# Fitting a nanobody to a DUF309 protein

The target, a DUF309 domain-containing protein from Sulfurimonas: MSEHKKQLDSFIENLKNKNFYDAHEDIELLWFKRRFEDSDEIKLLKGFINASVSFELYKKGKVEASKKVWQTYLKYRELIHKIDSPHLYMYNLIIEEIQSIKEAQDKIG

The starting nanobody: QLQLVESGGGLVQAGGSMRLSCAASRNIRYFIMGWHRQAPGKQRELVAKIGSRITDYADSVKGRFTISRDNTKNTVYLQMNSLKVEDTAVYYCAAYSLLTDRDYWGQGTQVTVSS

Co-folded model of the target and the binder:
């Protein structure tokens, strides 16, 4: 299993378990060293970090900071439509999970 | 705004050790911190990064360099052991804000490894 796939699997698992602190670190290992590349896929990975950080801020009661970071995720999420990658299936699963978590948070309130 | 100030650079003999420090002007809890270096005529490259607890290193420095952070002192360290002439570079402290999506850089500190 590639290191890329291993980190994406770990990220999804951590999101499902609401371990948002651990989740963003999974993607940091993929993203940080490549963060200056002109690549939509790398920018999408940054977006996943932003989503996870938004959820952690929400859990800590930092709702306004959470909302700002969420908007950053939404910006990068749109890149999914431009990406041709062997990981595209996994990215769509991640986006679905992020959406599910966001909807649950919005119902509570 | 975040200001980063590197210190600890200088001249060292090959095989020697050196410790770099990076003092941040504010709390770094929500920052990913790193060290980059730029040798003459080369592009700036990542040396080491540290998130809240997860570290990563360039292959060329694994086993020789150690990054650490002390959030109570808003400081990041790079312990460099078994130094080689090819480690000669300007070393830059870097930060990425998880909250604002911005990158910050220090002014750099020169490390020169003599044979």
């Amino acid at each position: 299993m590639s290191e890329h796939k291993k980190q994406l699997d770990s990220f999804i698992e951590n999101l499902k378990n609401k371990n948002f602190y651990d989740a963003h670190e999974d993607i940091e290992l993929l993203w940080f060293k490549r963060r200056f590349e002109d690549s939509d896929e790398i920018k999408l990975l940054k977006g996943f970090i932003n989503a996870s950080v938004s959820f952690e801020l929400y859990k800590k009661g930092k709702v306004e900071a959470s909302k700002k970071v969420w908007q950053t995720y939404l910006k990068y999420r749109e890149l999914i439509h431009k990406i041709d990658s062997p990981h595209l299936y996994m990215y769509n699963l991640i986006i679905e999970e992020i959406q599910s978590i966001k909807e649950a948070q919005d119902k509570i309130g | 705004q975040l200001q980063l100030v590197e210190s600890g650079g200088g001249l060292v003999q090959a095989g020697g050790s050196m410790r770099l420090s990076c003092a941040a002007s504010r709390n770094i809890r929500y920052f990913i911190m790193g060290w980059h270096r730029q040798a003459p005529g080369k592009q700036r490259e990542l040396v080491a990064k540290i998130g809240s607890r997860i570290t990563d290193y360039a292959d060329s420095v694994k086993g020789r360099f150690t990054i650490s952070r002390d959030n109570t002192k808003n400081t990041v360290y790079l312990q460099m052991n078994s130094l080689k002439v090819e480690d000669t570079a300007v070393y830059y402290c870097a930060a990425y804000s998880l909250l604002t999506d911005r990158d910050y850089w220090g002014q750099g500190t020169q490390v020169t490894v003599s044979s």

The site is mostly helical. The target offers acidic Glu25 and Glu28, nonpolar surface on Tyr21, Leu29, Trp31, Phe32 and Val53, and basic Arg35 and Lys46. Numbering runs sequentially along each chain, not by an antibody scheme. All structures and changes in binding are computed, not measured.

Each nanobody mutant is built from and compared with the reference, the best design so far. Its replacements carry forward only if it becomes the new reference.

## The CDR loops and the target helices

What does Arg29Gln/Asp56Asn/Asp103Ser do to the starting design?

Predicted affinity falls sharply, and no reliable pose emerges. In the reference, Arg29 has no steady partner, Asp56 rests on target Leu29, and Asp103 pairs with target Arg35. Losing that salt bridge may contribute.

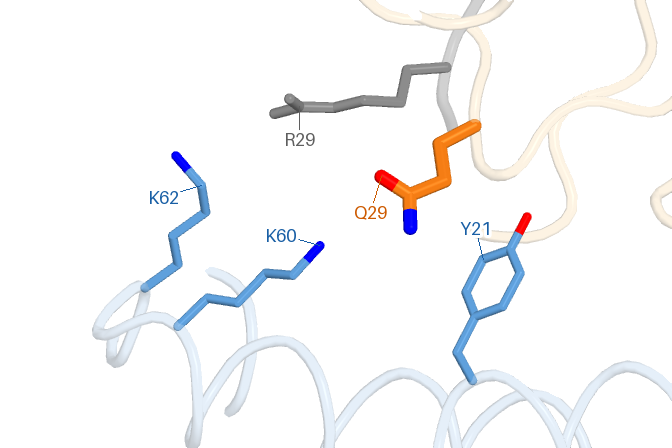
Arg29Gln with target Tyr21, Lys60 and Lys62, showing the old side chain in gray, the new in orange and target residues in blue. In every panel, a dashed line is a polar contact in that particular model; the description keeps to bonds found in a majority of the models.

How does Met33Leu/Asp103Leu fare?

It is expected to hurt. Neither leucine engages the target, so position 103 gives up target Arg35 and Phe36. The pose shifts, also breaking the salt bridge from binder Lys49 to target Glu28.

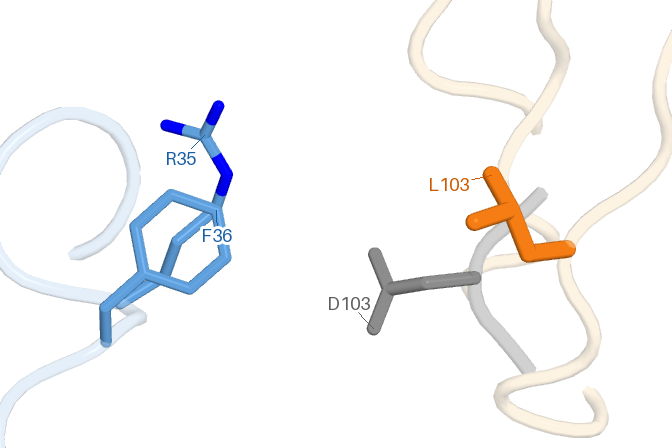
Asp103Leu with target Arg35 and Phe36.

What follows from Gly51Lys/Asp56Leu in CDR2?

Predicted binding is much weaker, with no dependable pose. Gly51 grazes target Glu25 and Glu28, so lysine's charge looks suitable, but there may be no room for its side chain.

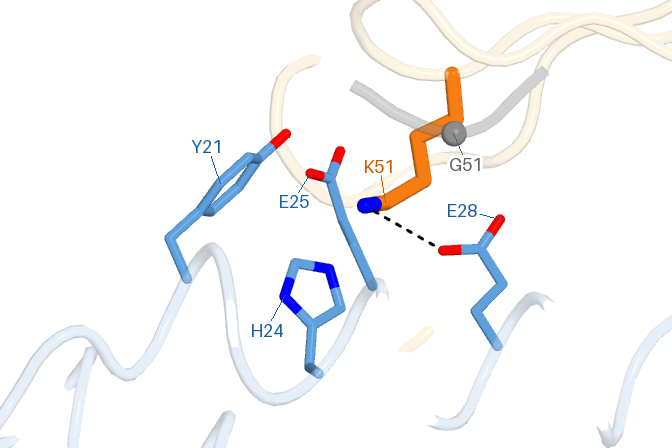
Gly51Lys with target Tyr21, His24, Glu25 and Glu28.

What is the effect of Arg29Leu/Ser52Lys/Leu99Thr?

It is predicted to be strongly deleterious, leaving the pose uncertain. Ser52 hydrogen-bonds to target Tyr21 and Glu25, a close fit that lysine probably cannot copy. Leu99's packing against target Leu57 may suffer too.

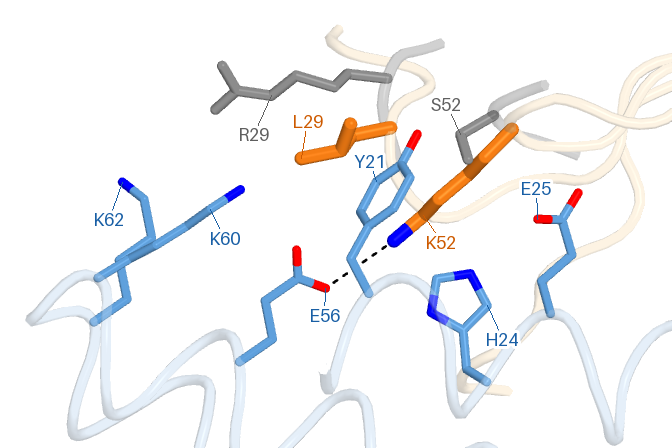
Ser52Lys and Arg29Leu with target residues including Tyr21, His24 and Glu25.

Which way does Arg29Ile/Ile32Val/Asp56Glu move binding?

Predicted affinity decreases. In a shifted pose, Ile29 meets target Tyr21, Val32 trades target Glu28 for Trp31, and binder Glu56 pairs with target Arg35. These gains apparently fail to offset losses, including framework Leu46's packing against target Phe32 and Lys33.

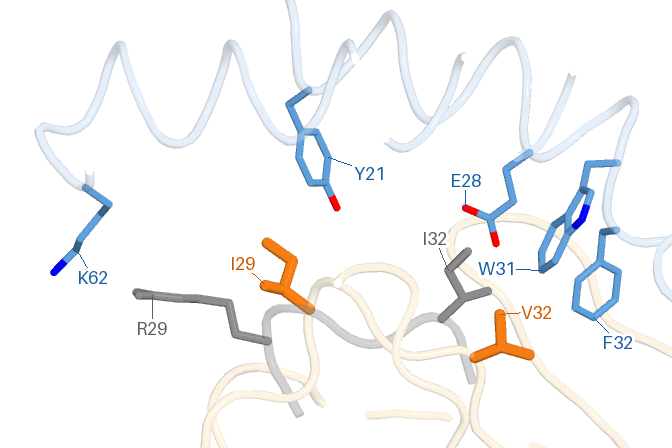
Ile32Val and Arg29Ile with target residues including Tyr21, Trp31 and Phe32.

## Around target Phe32 and Arg35

What happens with Thr55Trp/Asp56Glu?

Predicted affinity rises, and this mutant becomes the reference. Whereas Asp56 lies against target Leu29, the longer glutamate packs against target Phe32 and forms a salt bridge with Arg35. Trp55 only brushes target Phe32 and Lys33. The pose shifts, bringing CDR1 onto target Tyr21 and releasing binder Leu46. The same glutamate appears in the previous mutant, so its salt bridge does not guarantee a gain.

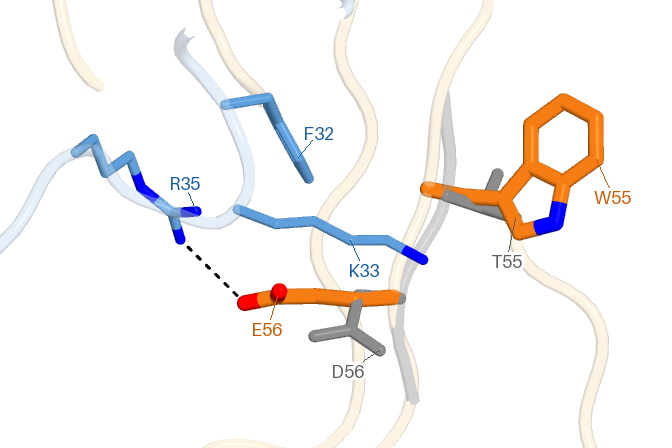
Asp56Glu and Thr55Trp with target Phe32, Lys33 and Arg35, the old binder overlaid on the new pose.

How does Trp55Thr/Glu56Asp/Arg102Leu compare?

Predicted binding is weaker. Asp56 still touches target Phe32 but seems too short to pair with Arg35. Position 102 has no steady contact before or after, which points toward the two reversions as the cause.

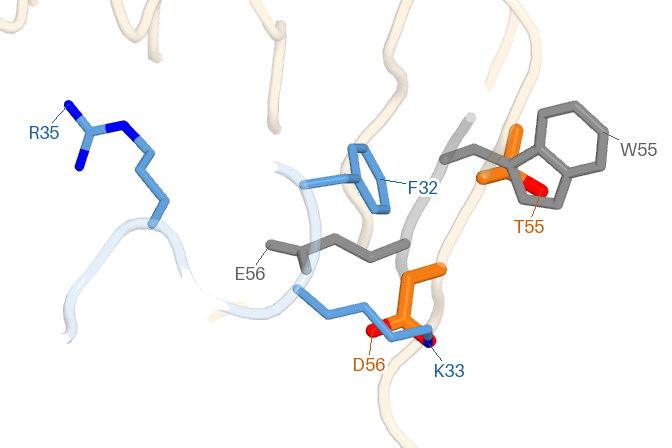
Glu56Asp and Trp55Thr with target Phe32, Lys33 and Arg35.

What comes of Gly51Phe/Trp55Leu/Leu98Gln?

This mutant is expected to hurt badly and cannot be placed reliably. Phenylalanine may crowd target Glu28 and Phe32, while glutamine puts a polar group where Leu98 packs against target Trp31.

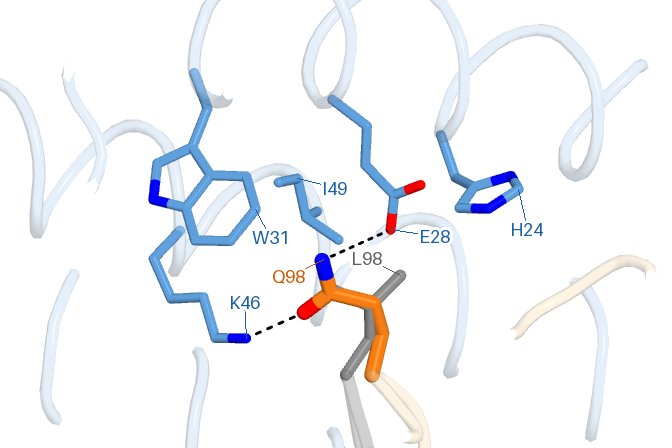
Leu98Gln with target residues including Trp31, Lys46 and Ile49.

What about Arg29Ile/Ile54Val/Tyr96Asp?

The combination is predicted to be beneficial and becomes the reference. Val54 keeps target Leu29 and Phe32 while exchanging Lys33 for Glu28. Positions 29 and 96 let go of target Tyr21 and Trp31, but backbone hydrogen bonds appear from Arg53 to target Glu28 and from Thr100 to target Lys46. These mixed changes do not clearly explain the gain.

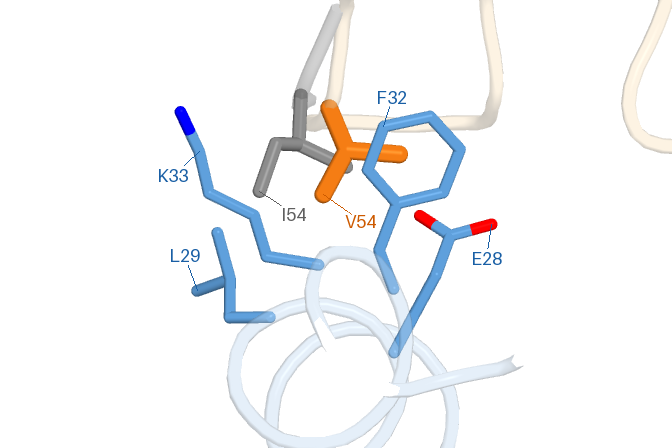
Ile54Val with target Glu28, Leu29, Phe32 and Lys33.

## CDR1 and CDR2 along the acidic helix

Where does Ser52Lys/Val54Ile/Glu56Gln lead?

Predicted affinity falls steeply, without a trustworthy pose. Lysine removes the serine hydroxyl beside target Tyr21 and Glu25, and neutral glutamine cannot form a salt bridge with target Arg35. Either could matter.

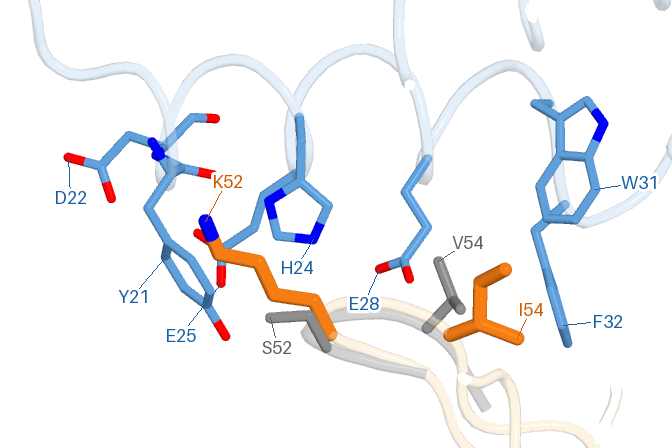
Ser52Lys and Val54Ile overlaid on the earlier pose, with target residues including Glu25, Glu28 and Phe32.

What does Tyr30Trp/Ser52His/Arg53Asn do?

Predicted binding is far weaker, and the pose is unresolved. In the reference, Tyr30 nestles against target Tyr21, His24 and Val53, and Arg53 lies along target Glu25 and Leu29. Added bulk at 30 and 52 may disrupt this fit.

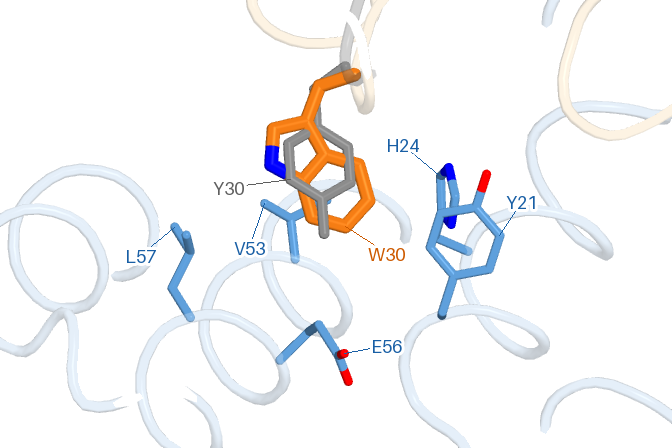
Tyr30Trp with target residues including Tyr21, His24 and Val53.

And Tyr30Asn/Ser52Asp/Arg53His, at the same positions?

This set is also predicted to be highly deleterious, with no credible pose. Asparagine lacks Tyr30's aromatic surface, and Asp52 would plausibly be repelled by target Glu25 and Glu28.

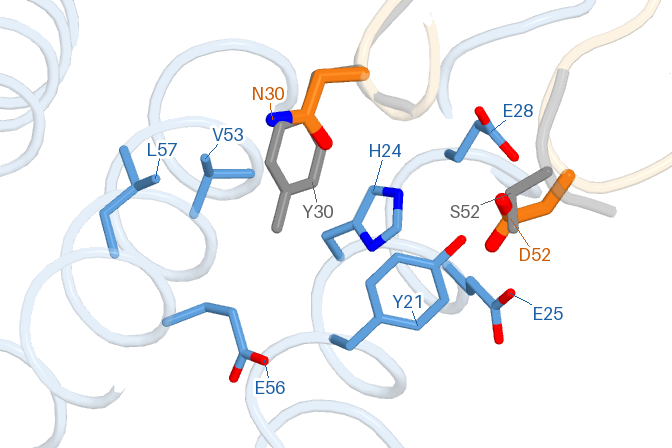
Ser52Asp and Tyr30Asn overlaid on the earlier pose, with target residues including Tyr21, Glu25 and Glu28.

How does binding respond to Met33Leu/Lys49Tyr/Val54Ile?

Predicted affinity increases, making this the reference. Ile54 spreads across target Leu29, Phe32 and Lys33. Tyr49 only skims target Phe32, where lysine makes fuller contact, and Leu33 has no steady partner. Elsewhere, Ile32 reaches target Arg35, Arg53 regains a salt bridge with target Glu25, and Ser97 adds a backbone hydrogen bond to target Lys46. The benefit may therefore be partly indirect.

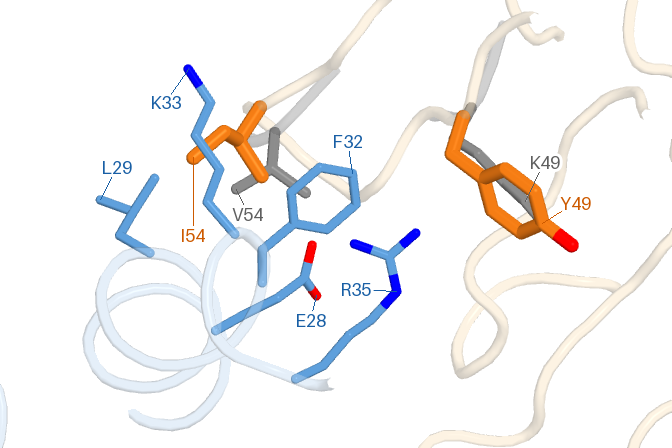
Val54Ile and Lys49Tyr with target residues including Leu29, Phe32 and Arg35.

## CDR3 and the neighboring loops

What results from Gly51Glu/Asp101Pro?

Predicted affinity decreases greatly, and placement is uncertain. Proline cannot supply Asp101's salt bridge to target Lys46 or its hydrogen bond to target Tyr76. Glu51 may also bring bulk and like charge too near target Glu28.

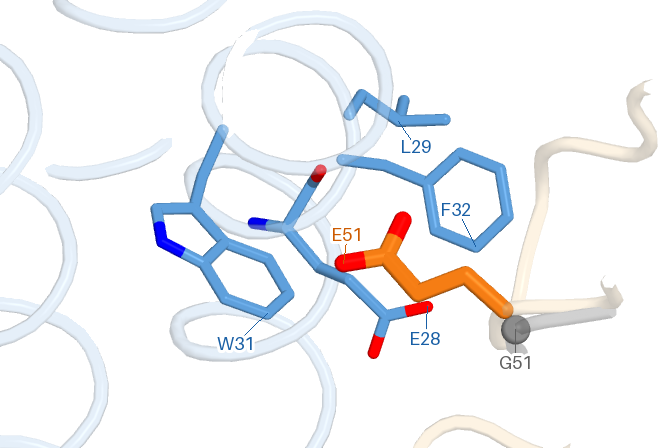
Gly51Glu overlaid on the earlier pose, with target Glu28, Leu29, Trp31 and Phe32.

How does Leu98Phe/Leu99Arg perform?

It is expected to hurt severely and yields no convincing pose. Leu98 sits against target Trp31, and Leu99 against target Val53 and Val69. A rigid ring and a charged chain probably fit these nonpolar surfaces poorly, though their effects cannot be separated.

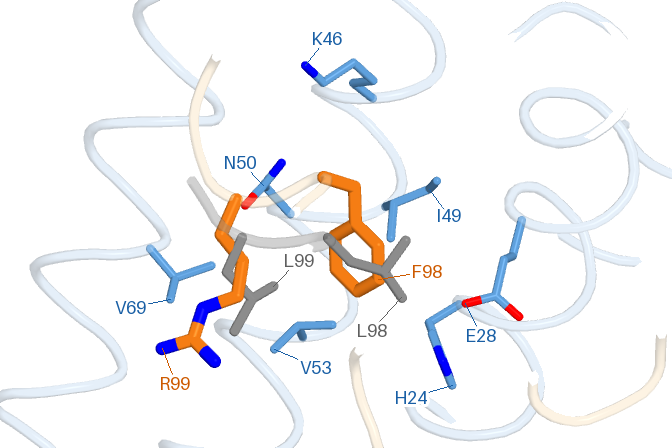
Leu98Phe and Leu99Arg with target residues including Asn50, Val53 and Val69.

What is the outcome of Ile29Leu/Tyr30Phe in CDR1?

Predicted binding is much weaker. Phe30 keeps the tyrosine's packing partners, but Leu29 loosens contact with target Tyr21, and Ser52 loses its hydrogen bond to target Glu25. These modest changes do not fully explain so large a drop.

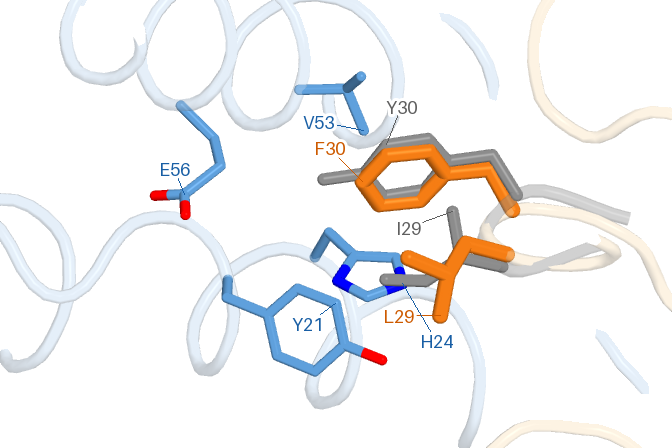
Tyr30Phe and Ile29Leu with target Tyr21, His24, Val53 and Glu56.

What if Tyr49Lys/Trp55Thr restores two starting residues?

Predicted affinity falls markedly. Both positions only graze the target before and after, yet Ile32 loses target Arg35 and Ser97 loses target Lys46. One or both aromatic residues may help hold the loops in place.

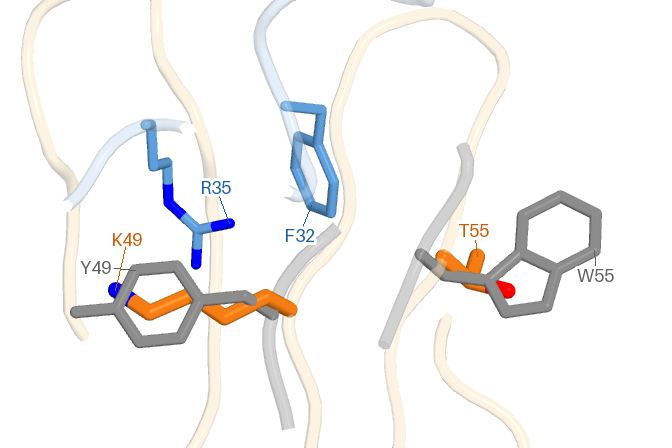
Tyr49Lys and Trp55Thr with target Phe32 and Arg35.

What does Ile29Ala/Gly51Arg/Glu56His bring?

It is predicted to be very deleterious, with no reliable pose. Alanine offers target Tyr21 less surface, arginine may not fit in glycine's place, and histidine lacks the negative charge that suits target Arg35.

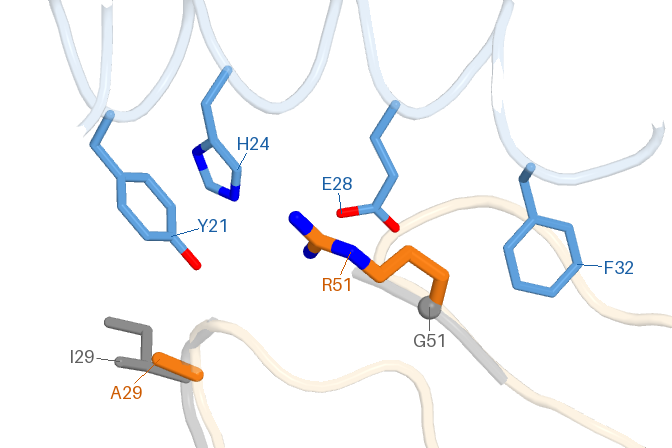
Gly51Arg and Ile29Ala overlaid on the earlier pose, with target Tyr21, His24, Glu28 and Phe32.

## The whole interface

The best design carries Arg29Ile/Met33Leu/Lys49Tyr/Thr55Trp/Asp56Glu/Tyr96Asp, and its predicted binding is far stronger than the starting nanobody's.

Its sequence: QLQLVESGGGLVQAGGSMRLSCAASRNIIYFILGWHRQAPGKQRELVAYIGSRIWEYADSVKGRFTISRDNTKNTVYLQMNSLKVEDTAVYYCAADSLLTDRDYWGQGTQVTVSS

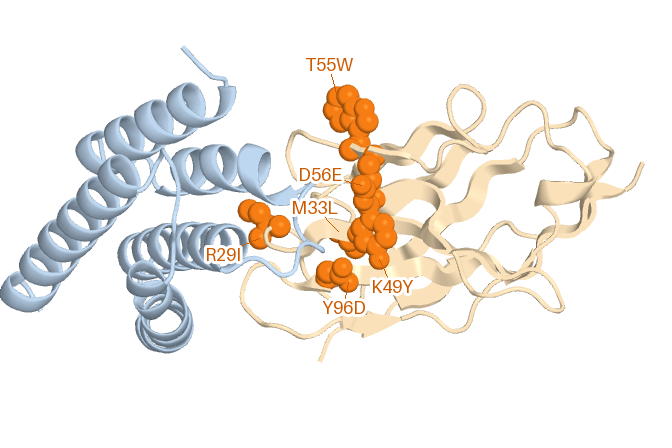
The final complex, with the target pale blue, the binder pale orange and side chains that differ from the start as orange spheres.

The predictions favor nonpolar packing by the binder's Ile29 and Tyr30 around target Tyr21, Ile32 and Ile54 around target Phe32, Leu98 on target Trp31, and Leu99 on target Val53 and Val69. They also favor complementary charges: binder Arg53, Glu56 and Asp101 opposite target Glu25, Arg35 and Lys46, respectively. Small Gly51 and hydrogen-bonding Ser52 appear to suit the acidic helix, and the aromatic pair at 49 and 55 is preferred despite little direct contact.

They disfavor larger side chains at binder positions 51 and 52, removal of the paired acids, and replacement of Tyr30 or the CDR3 leucines. Because every mutant combines replacements, each of these preferences is an inference.